# Fitting a minibinder to a DUF721 domain

How does a small protein cover a greasy surface bordered by charges? The target, a DUF721 domain-containing protein from Burkholderiales, presents helical stretches rich in leucine, valine and isoleucine, beside strands that mix nonpolar and charged side chains.

Target: MIPLEQAVRASTVLSAITQRVAQSQQLLQLTLPLLPPTLRDQVAAGPLDDGVWCVLVNNPAASSKLRQLAPTLLQALQSSGQPVASLRIKVRQHAAG

Starting minibinder: NNLYEEVLKEFPKALKKLGDDEAEELTDFFNSILEYIEVGEIDEDEKEEIYKELLKVFRKIKN

Modelled complex:
């Protein structure tokens, strides 16, 4: 049995994605304490590209709440030294609801 | 999306070969990749490349 880390390291594609995921997860972890508990499980971290952090939310209500929190989140991320200038918030498409 | 269906078929097979900690690690890894694909707006060709690599991983760790 090969450990997961070793199997991923053998793939250039998965290694690159894993590094990007780790970056986006770090951003999420820094912001989690600032989110209401009910919002925390409705947010998925996406990539950080050119200062724009992409975040996916489960529904429009979560999107509205996250948008209201965005200035607070950005300030916290910037205070931690993260190169985030803005959020791009996407709403997850749910088939049939 | 034949490759995604194959990924979904192979994932539980890989889990069955693992202890609890390793199964949790694999599940977290798989979910993180799926979320990256969804949030990052990955095109179909790139998704297929990712799915192929996931299949390689699932097959390696269950042996």
């Amino acid at each position: 049995m090969i450990p997961l880390e070793q199997a991923v390291r053998a793939s250039t594609v998965l290694s690159a994605i894993t590094q990007r995921v780790a970056q986006s997860q770090q951003l999420l972890q820094l912001t989690l304490p600032l989110l209401p508990p009910t919002l925390r499980d409705q947010v998925a971290a996406g990539p950080l590209d050119d200062g724009v952090w992409c975040v996916l939310v489960n529904n429009p209500a979560a999107s509205s709440k996250l948008r209201q929190l965005a200035p607070t989140l950005l300030q916290a991320l910037q205070s931690s030294g993260q190169p985030v200038a803005s959020l791009r918030i996407k709403v997850r498409q749910h088939a049939a609801g | 999306n034949n490759l995604y269906e194959e990924v979904l078929k192979e994932f539980p097979k890989a889990l069955k070969k693992l202890g609890d900690d390793e199964a949790e690690e694999l599940t977290d890894f798989f979910n993180s990749i799926l979320e990256y694909i969804e949030v990052g707006e990955i095109d179909e060709d790139e998704k297929e490349e990712i799915y192929k690599e996931l299949l390689k991983v699932f097959r390696k760790i269950k042996n």

Every verdict on binding here is computed from a modelled structure, and nothing is measured.

Initially, the binder's helix 2 runs from target Leu4 past Ile17 to the strands, a loop meets target Arg88 and Lys90, and helix 3 returns along target Val13, Leu14 and Ala7. Each variant mutates the template, meaning the best binder so far.

## 1. Positions 26 and 53

Problem: What happens with Leu26 to Phe in helix 2 and Glu53 to Thr in helix 3?

Solution: Predicted affinity falls, so the template stays. Leu26 only grazes target Leu4, while Glu53 hydrogen-bonds to target Ser11 and rests against Val13 and Leu14. The variant cannot be placed reliably, leaving its contacts unknown.

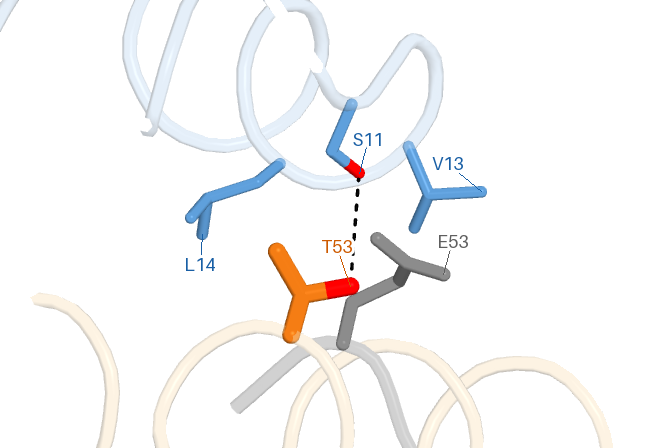
Glu53 to Thr, with the old side chain gray, the new one orange, and target Ser11, Val13 and Leu14 blue. The close-ups each come from a single predicted structure, whose polar contacts are dashed; only those that persist from model to model count as bonds in the text.

## 2. Positions 39 and 41

Problem: How do Val39 to Tyr, ending helix 2, and Glu41 to Asp, in the loop, fare?

Solution: The modelled interface improves, and both mutations enter the template. Tyr39 keeps valine's backbone hydrogen bond to target Lys90 and its contacts with Pro47 and Leu56, trading Gly46 and Cys54 for Arg92 and a hydrogen bond to the Gln93 backbone. The ring's reach may outweigh the salt bridges lost at binder positions 38 and 41, though neither mutation is tested alone.

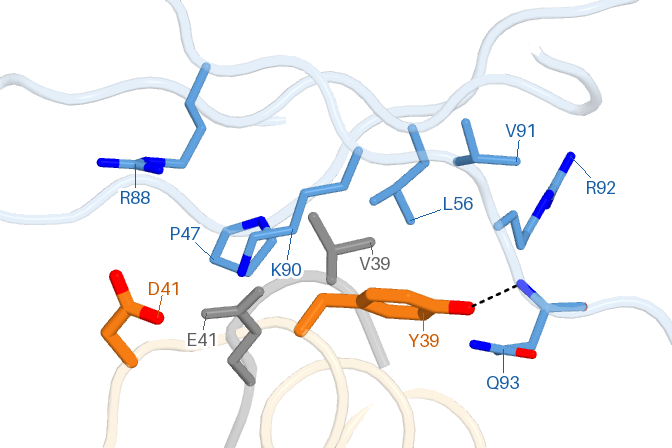
Val39 to Tyr and Glu41 to Asp near target Pro47, Leu56, Lys90 and Arg92.

## 3. Positions 33, 39, 40 and 50

Problem: What follows from Ile33 to Gln, Tyr39 to Asn, Gly40 to Phe and Ile50 to Phe?

Solution: Predicted binding is far weaker, with no dependable pose. In the template, Ile33 and Ile50 meet target Ile17 from separate helices. Making one polar and the other bulkier may spoil that fit, but the ring at 39 also disappears.

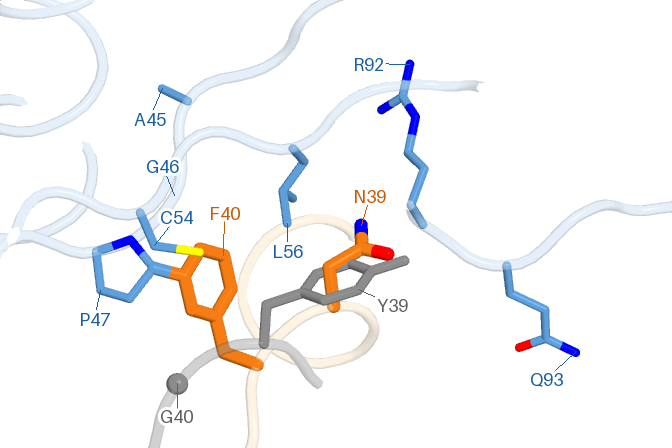
Tyr39 to Asn and Gly40 to Phe near target Pro47, Leu56 and Arg92.

## 4. Positions 21 and 26

Problem: What do Asp21 to Glu and Leu26 to Ile do in helix 2?

Solution: Predicted affinity holds level, and neither is kept. Position 21 has no lasting target contact, and Ile26 covers target Leu4 as leucine does, consistent with their similar chemistry.

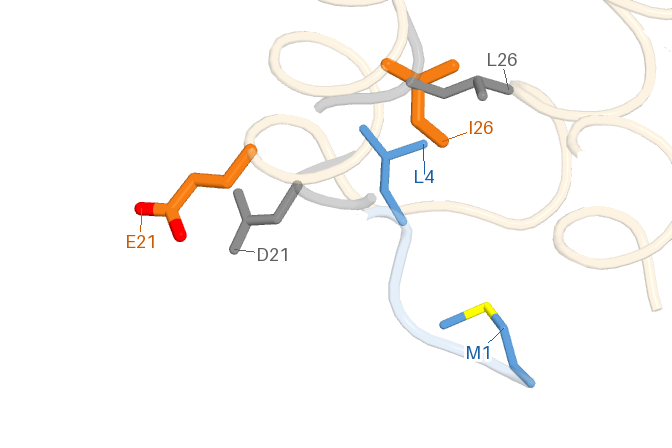
Leu26 to Ile and Asp21 to Glu, with target Met1 and Leu4.

## 5. Positions 49 and 53

Problem: How does helix 3 respond to Glu49 to Asp and Glu53 to Asp?

Solution: Predicted binding is about the same, so the template stands. Asp49 largely withdraws from target Val13, but Asp53 retains the hydrogen bond to target Ser11 and contact with Leu14. The shorter acid apparently reaches far enough.

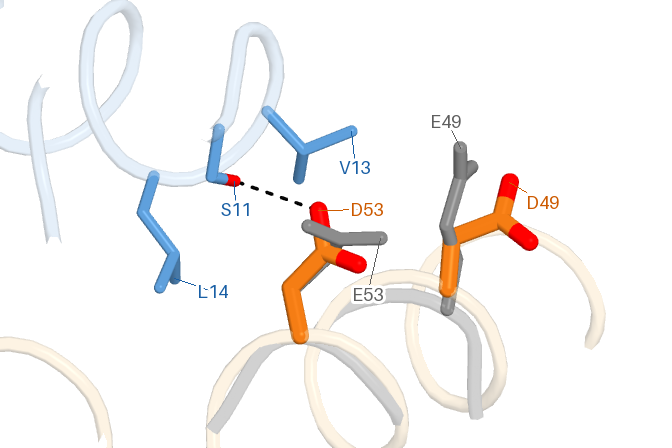
Glu53 to Asp and Glu49 to Asp beside target Ser11, Val13 and Leu14.

## 6. Positions 39 and 49

Problem: What comes of Tyr39 to Val with Glu49 to Arg?

Solution: This variant is expected to be a weaker binder. Val39 gives up target Arg92 and Gln93, Arg49 leaves target Val13, and binder Tyr36 loses a hydrogen bond to target Arg20. A restored salt bridge from binder Glu38 to target Arg92 seems insufficient compensation.

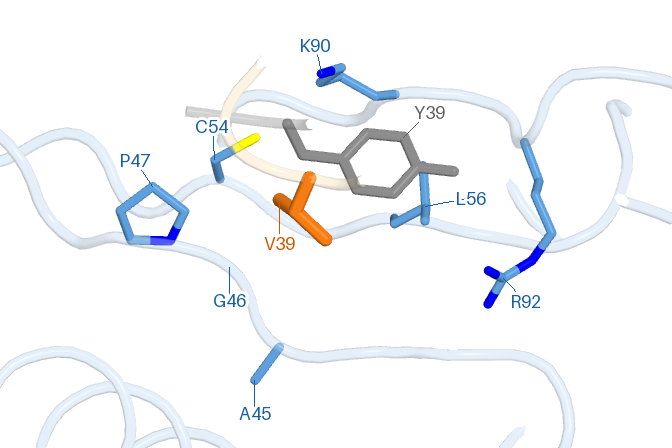
Tyr39 to Val among target Gly46, Cys54, Leu56 and Arg92.

## 7. Positions 35 and 62

Problem: Do Glu35 to Ala in helix 2 and Lys62 to Gln in helix 3 matter?

Solution: Predicted affinity barely moves, and neither is adopted. Ala35 loses contact with target Leu56, suggesting that this contact is dispensable. Position 62 makes no steady contact either way.

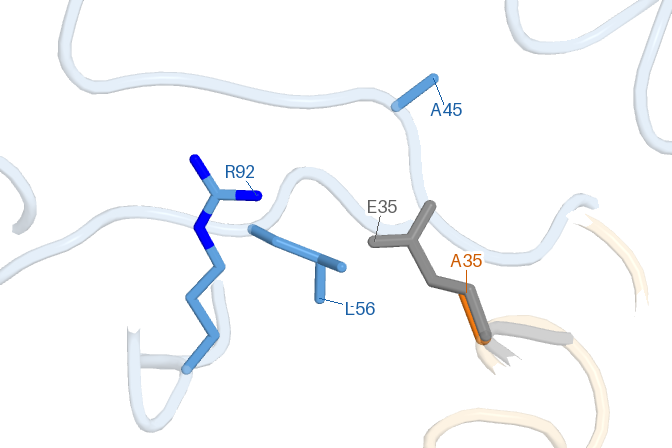
Glu35 to Ala near target Ala45, Leu56 and Arg92.

## 8. Positions 35, 39, 49 and 53

Problem: What about Glu35 to Ile, Tyr39 to Thr, Glu49 to Phe and Glu53 to Tyr?

Solution: The modelled interface deteriorates sharply, and no trustworthy pose emerges. Removing both the ring against the target's strands and the acid bonded to target Ser11 may loosen two separate anchors.

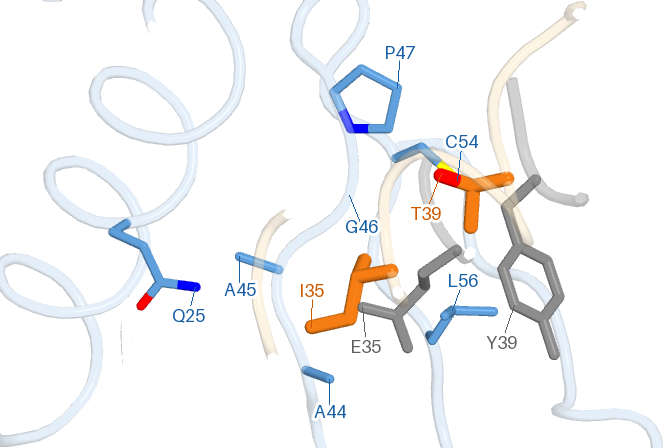
Tyr39 to Thr and Glu35 to Ile near target Ala44, Pro47 and Leu56.

## 9. Positions 1 and 40

Problem: How do the loop mutations Asn1 to Ser and Gly40 to Ser play out?

Solution: Predicted binding is stronger, and both are carried forward. Ser40 settles against target Pro47, which glycine only skims, while position 1 stays out of the interface. A small side chain filling a gap is a plausible explanation, though the pair is not separated.

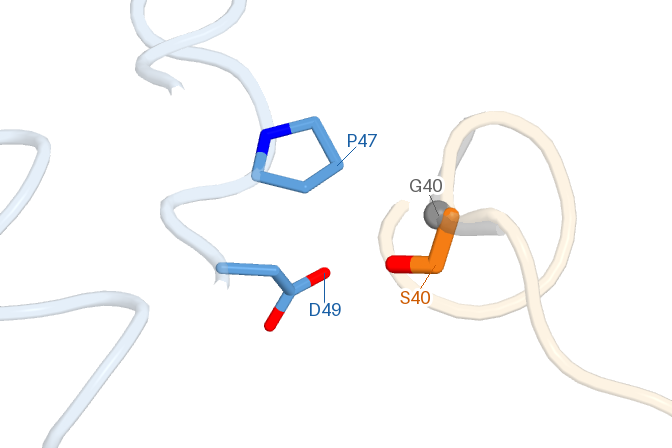
Gly40 to Ser beside target Pro47 and Asp49.

## 10. Positions 25 and 38

Problem: What is the effect of Glu25 to Arg and Glu38 to Leu in helix 2?

Solution: Predicted affinity is essentially unchanged, and so the template remains. Arg25 exchanges packing against target Leu4 for glancing contact with Leu4 and Glu5. Position 38 still just brushes target Gln93 and His94, so both sites look peripheral.

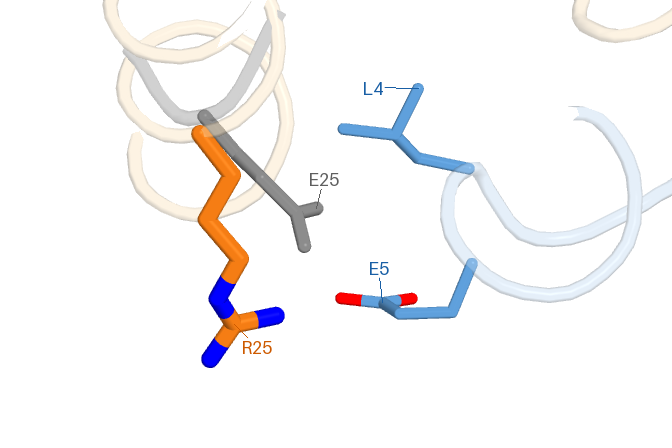
Glu25 to Arg near target Leu4 and Glu5.

## 11. Positions 29, 38, 53 and 60

Problem: Where do Phe29 to Leu, Glu38 to Arg, Glu53 to Tyr and Lys60 to Arg lead?

Solution: Predicted affinity falls steeply. The smaller Leu29 scarcely reaches target Leu4 and Val8, and Tyr53 touches target Ser11 without hydrogen-bonding to it. Either loss could matter. Arg38 gains contact with target Gln93, while position 60 remains marginal.

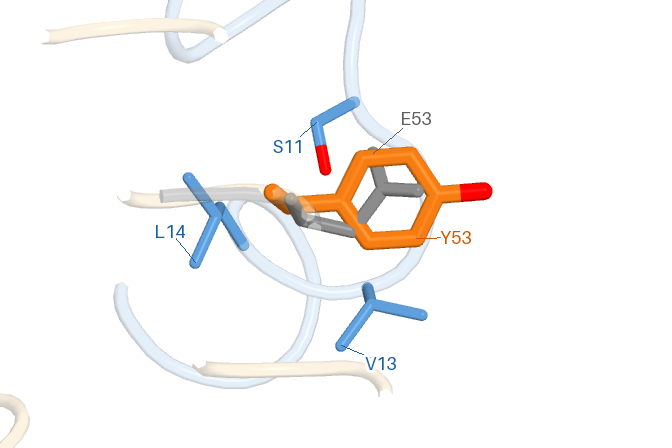
Glu53 to Tyr against target Ser11, Val13 and Leu14.

## 12. Positions 49 and 57

Problem: What do Glu49 to Asp and Val57 to Asp bring to helix 3?

Solution: The variant is expected to be a much weaker binder. Val57 sits against target Ala7, whereas Asp57 hardly touches that nonpolar patch, probably because burying a charge is costly. Asp49 also leaves target Val13, and binder Glu25 and Phe29 lose their packing against target Leu4.

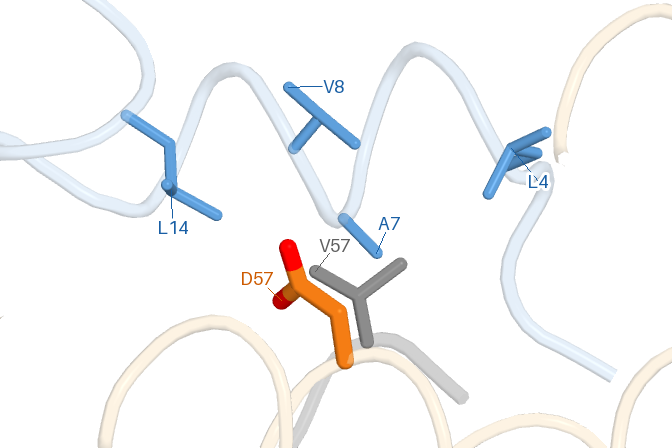
Val57 to Asp among target Leu4, Ala7, Val8 and Leu14.

## 13. Positions 25, 49, 53 and 62

Problem: How do Glu25 to Asp, Glu49 to Asp, Glu53 to Phe and Lys62 to Asn combine?

Solution: Predicted binding is much weaker. Phe53 covers target Ser11, Val13 and Leu14 but cannot supply glutamate's hydrogen bond. The other three mutations loosen contacts with target Leu4, Val13 and Met1, and binder Leu54 loses target Leu14, so the cost may be shared.

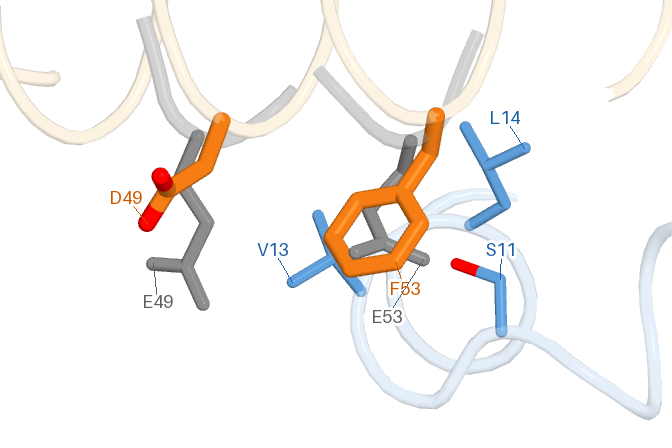
Glu53 to Phe and Glu49 to Asp near target Ser11, Val13 and Leu14.

## 14. Positions 25, 34, 39 and 62

Problem: What results from Glu25 to Lys, Leu34 to Met, Tyr39 to Trp and Lys62 to Thr?

Solution: Predicted affinity rises, and all four join the template. Lys25 trades target Leu4 for a salt bridge with Glu5. Trp39 drops the hydrogen bond to target Gln93 but adds packing against Lys90, and binder Lys60 gains a backbone hydrogen bond with target Ile2. Met34 and Thr62 make little or no contact. Charge pairing and a broader ring may both help, but neither is isolated.

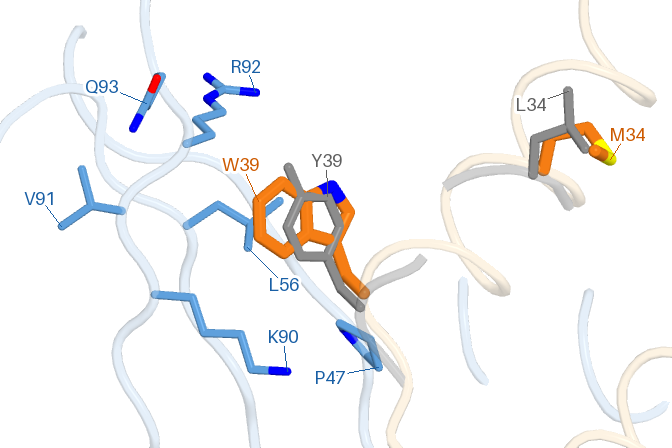
Tyr39 to Trp and Leu34 to Met, with target Pro47, Leu56, Lys90 and Arg92.

## 15. Positions 50 and 53

Problem: How does helix 3 take Ile50 to Val and Glu53 to Arg?

Solution: The modelled interface deteriorates. Val50 still meets target Ile17, but Arg53 lacks the hydrogen bond to target Ser11, perhaps because arginine's side chain cannot accept one. The salt bridge between binder Lys25 and target Glu5 also disappears.

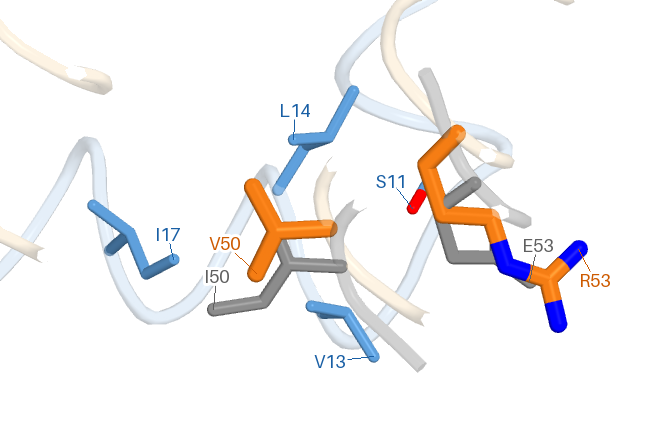
Glu53 to Arg and Ile50 to Val near target Ser11, Leu14 and Ile17.

## 16. Positions 35, 38, 39 and 61

Problem: What happens with Glu35 to Phe, Glu38 to Asp, Trp39 to Asn and Ile61 to Val?

Solution: Predicted binding is weaker. Asn39 keeps target Pro47 and Leu56 but loses Lys90 and Arg92, plausibly being too small to span them all. Phe35 gains target Leu56, Val61 still meets target Leu4, and position 38 remains unengaged.

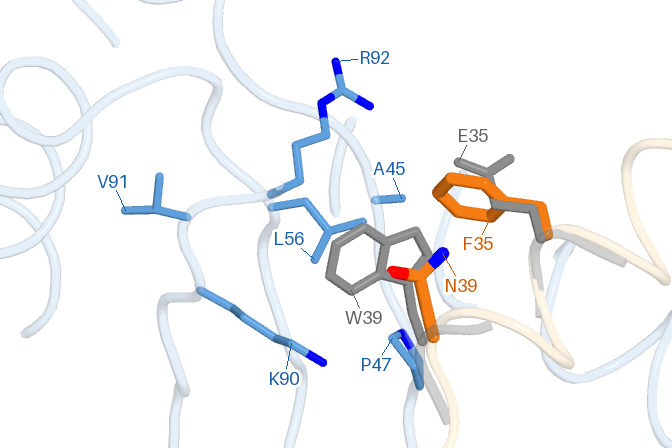
Trp39 to Asn and Glu35 to Phe near target Pro47, Leu56, Lys90 and Arg92.

## 17. Positions 26, 33, 41 and 54

Problem: How do Leu26 to Arg, Ile33 to Val, Asp41 to Glu and Leu54 to Lys fare?

Solution: Predicted affinity falls sharply, and the binder's placement is uncertain. Template residues Ile33 and Leu54 both cover target Leu14, so shrinking one and charging the other may disrupt hydrophobic packing. The other two mutations could also contribute.

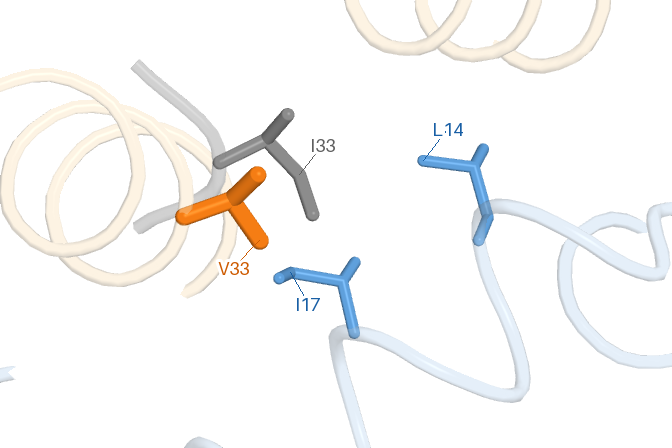
Ile33 to Val beside target Leu14 and Ile17.

## 18. Positions 36 and 40

Problem: What about Tyr36 to Phe in helix 2 with Ser40 to Asp?

Solution: The modelled interface deteriorates greatly. Phe36, lacking the hydroxyl, loses tyrosine's hydrogen bond to target Asp49. Asp40 loosens from target Pro47 and may be repelled by that same Asp49. Binder Trp39 also loses its hold on target Leu56 and Lys90.

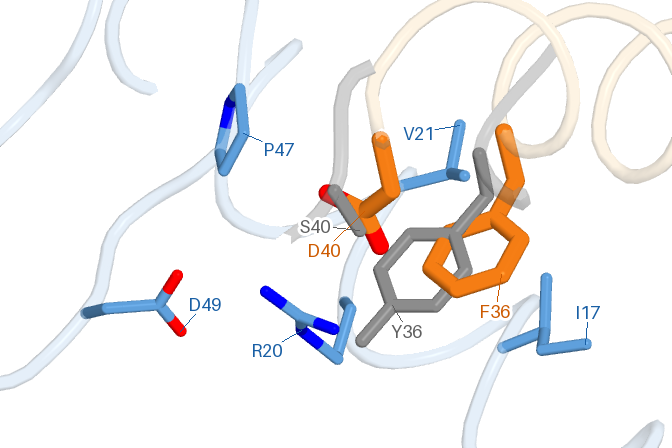
Tyr36 to Phe and Ser40 to Asp near target Ile17, Arg20, Pro47 and Asp49.

## What this target wants

The best design is variant 14, which is expected to be a far stronger binder than the start. It carries Asn1 to Ser, Glu25 to Lys, Leu34 to Met, Val39 to Trp, Gly40 to Ser, Glu41 to Asp and Lys62 to Thr.

Final sequence: SNLYEEVLKEFPKALKKLGDDEAEKLTDFFNSIMEYIEWSDIDEDEKEEIYKELLKVFRKITN

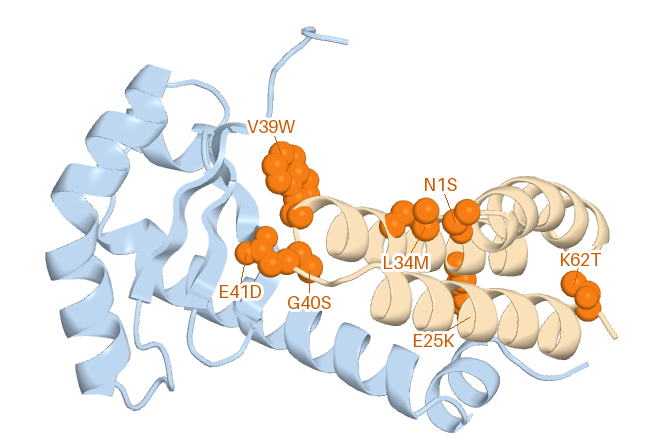
The final complex, with the target pale blue, the binder pale orange and side chains that differ from the start as orange spheres.

Because mutations come in groups, preferences at single positions are inferences. Against the target's strands, the predictions favor a large aromatic at binder position 39, serine at 40 and tyrosine at 36. Complementary charges line the edges, with binder Asp41 facing target Arg88 and Lys90, and binder Lys25 facing target Glu5.

Along the target's helices, the predictions favor keeping the binder's hydrophobic Phe29, Ile33, Ile50, Leu54, Val57 and Ile61, plus glutamate or aspartate at 53 to hydrogen-bond with target Ser11. Binder positions 21, 35, 38 and 62 appear more forgiving. The changes to avoid, in these models, are charges at 54 or 57, a small side chain at 39, phenylalanine at 36 paired with aspartate at 40, and losing the acid at 53.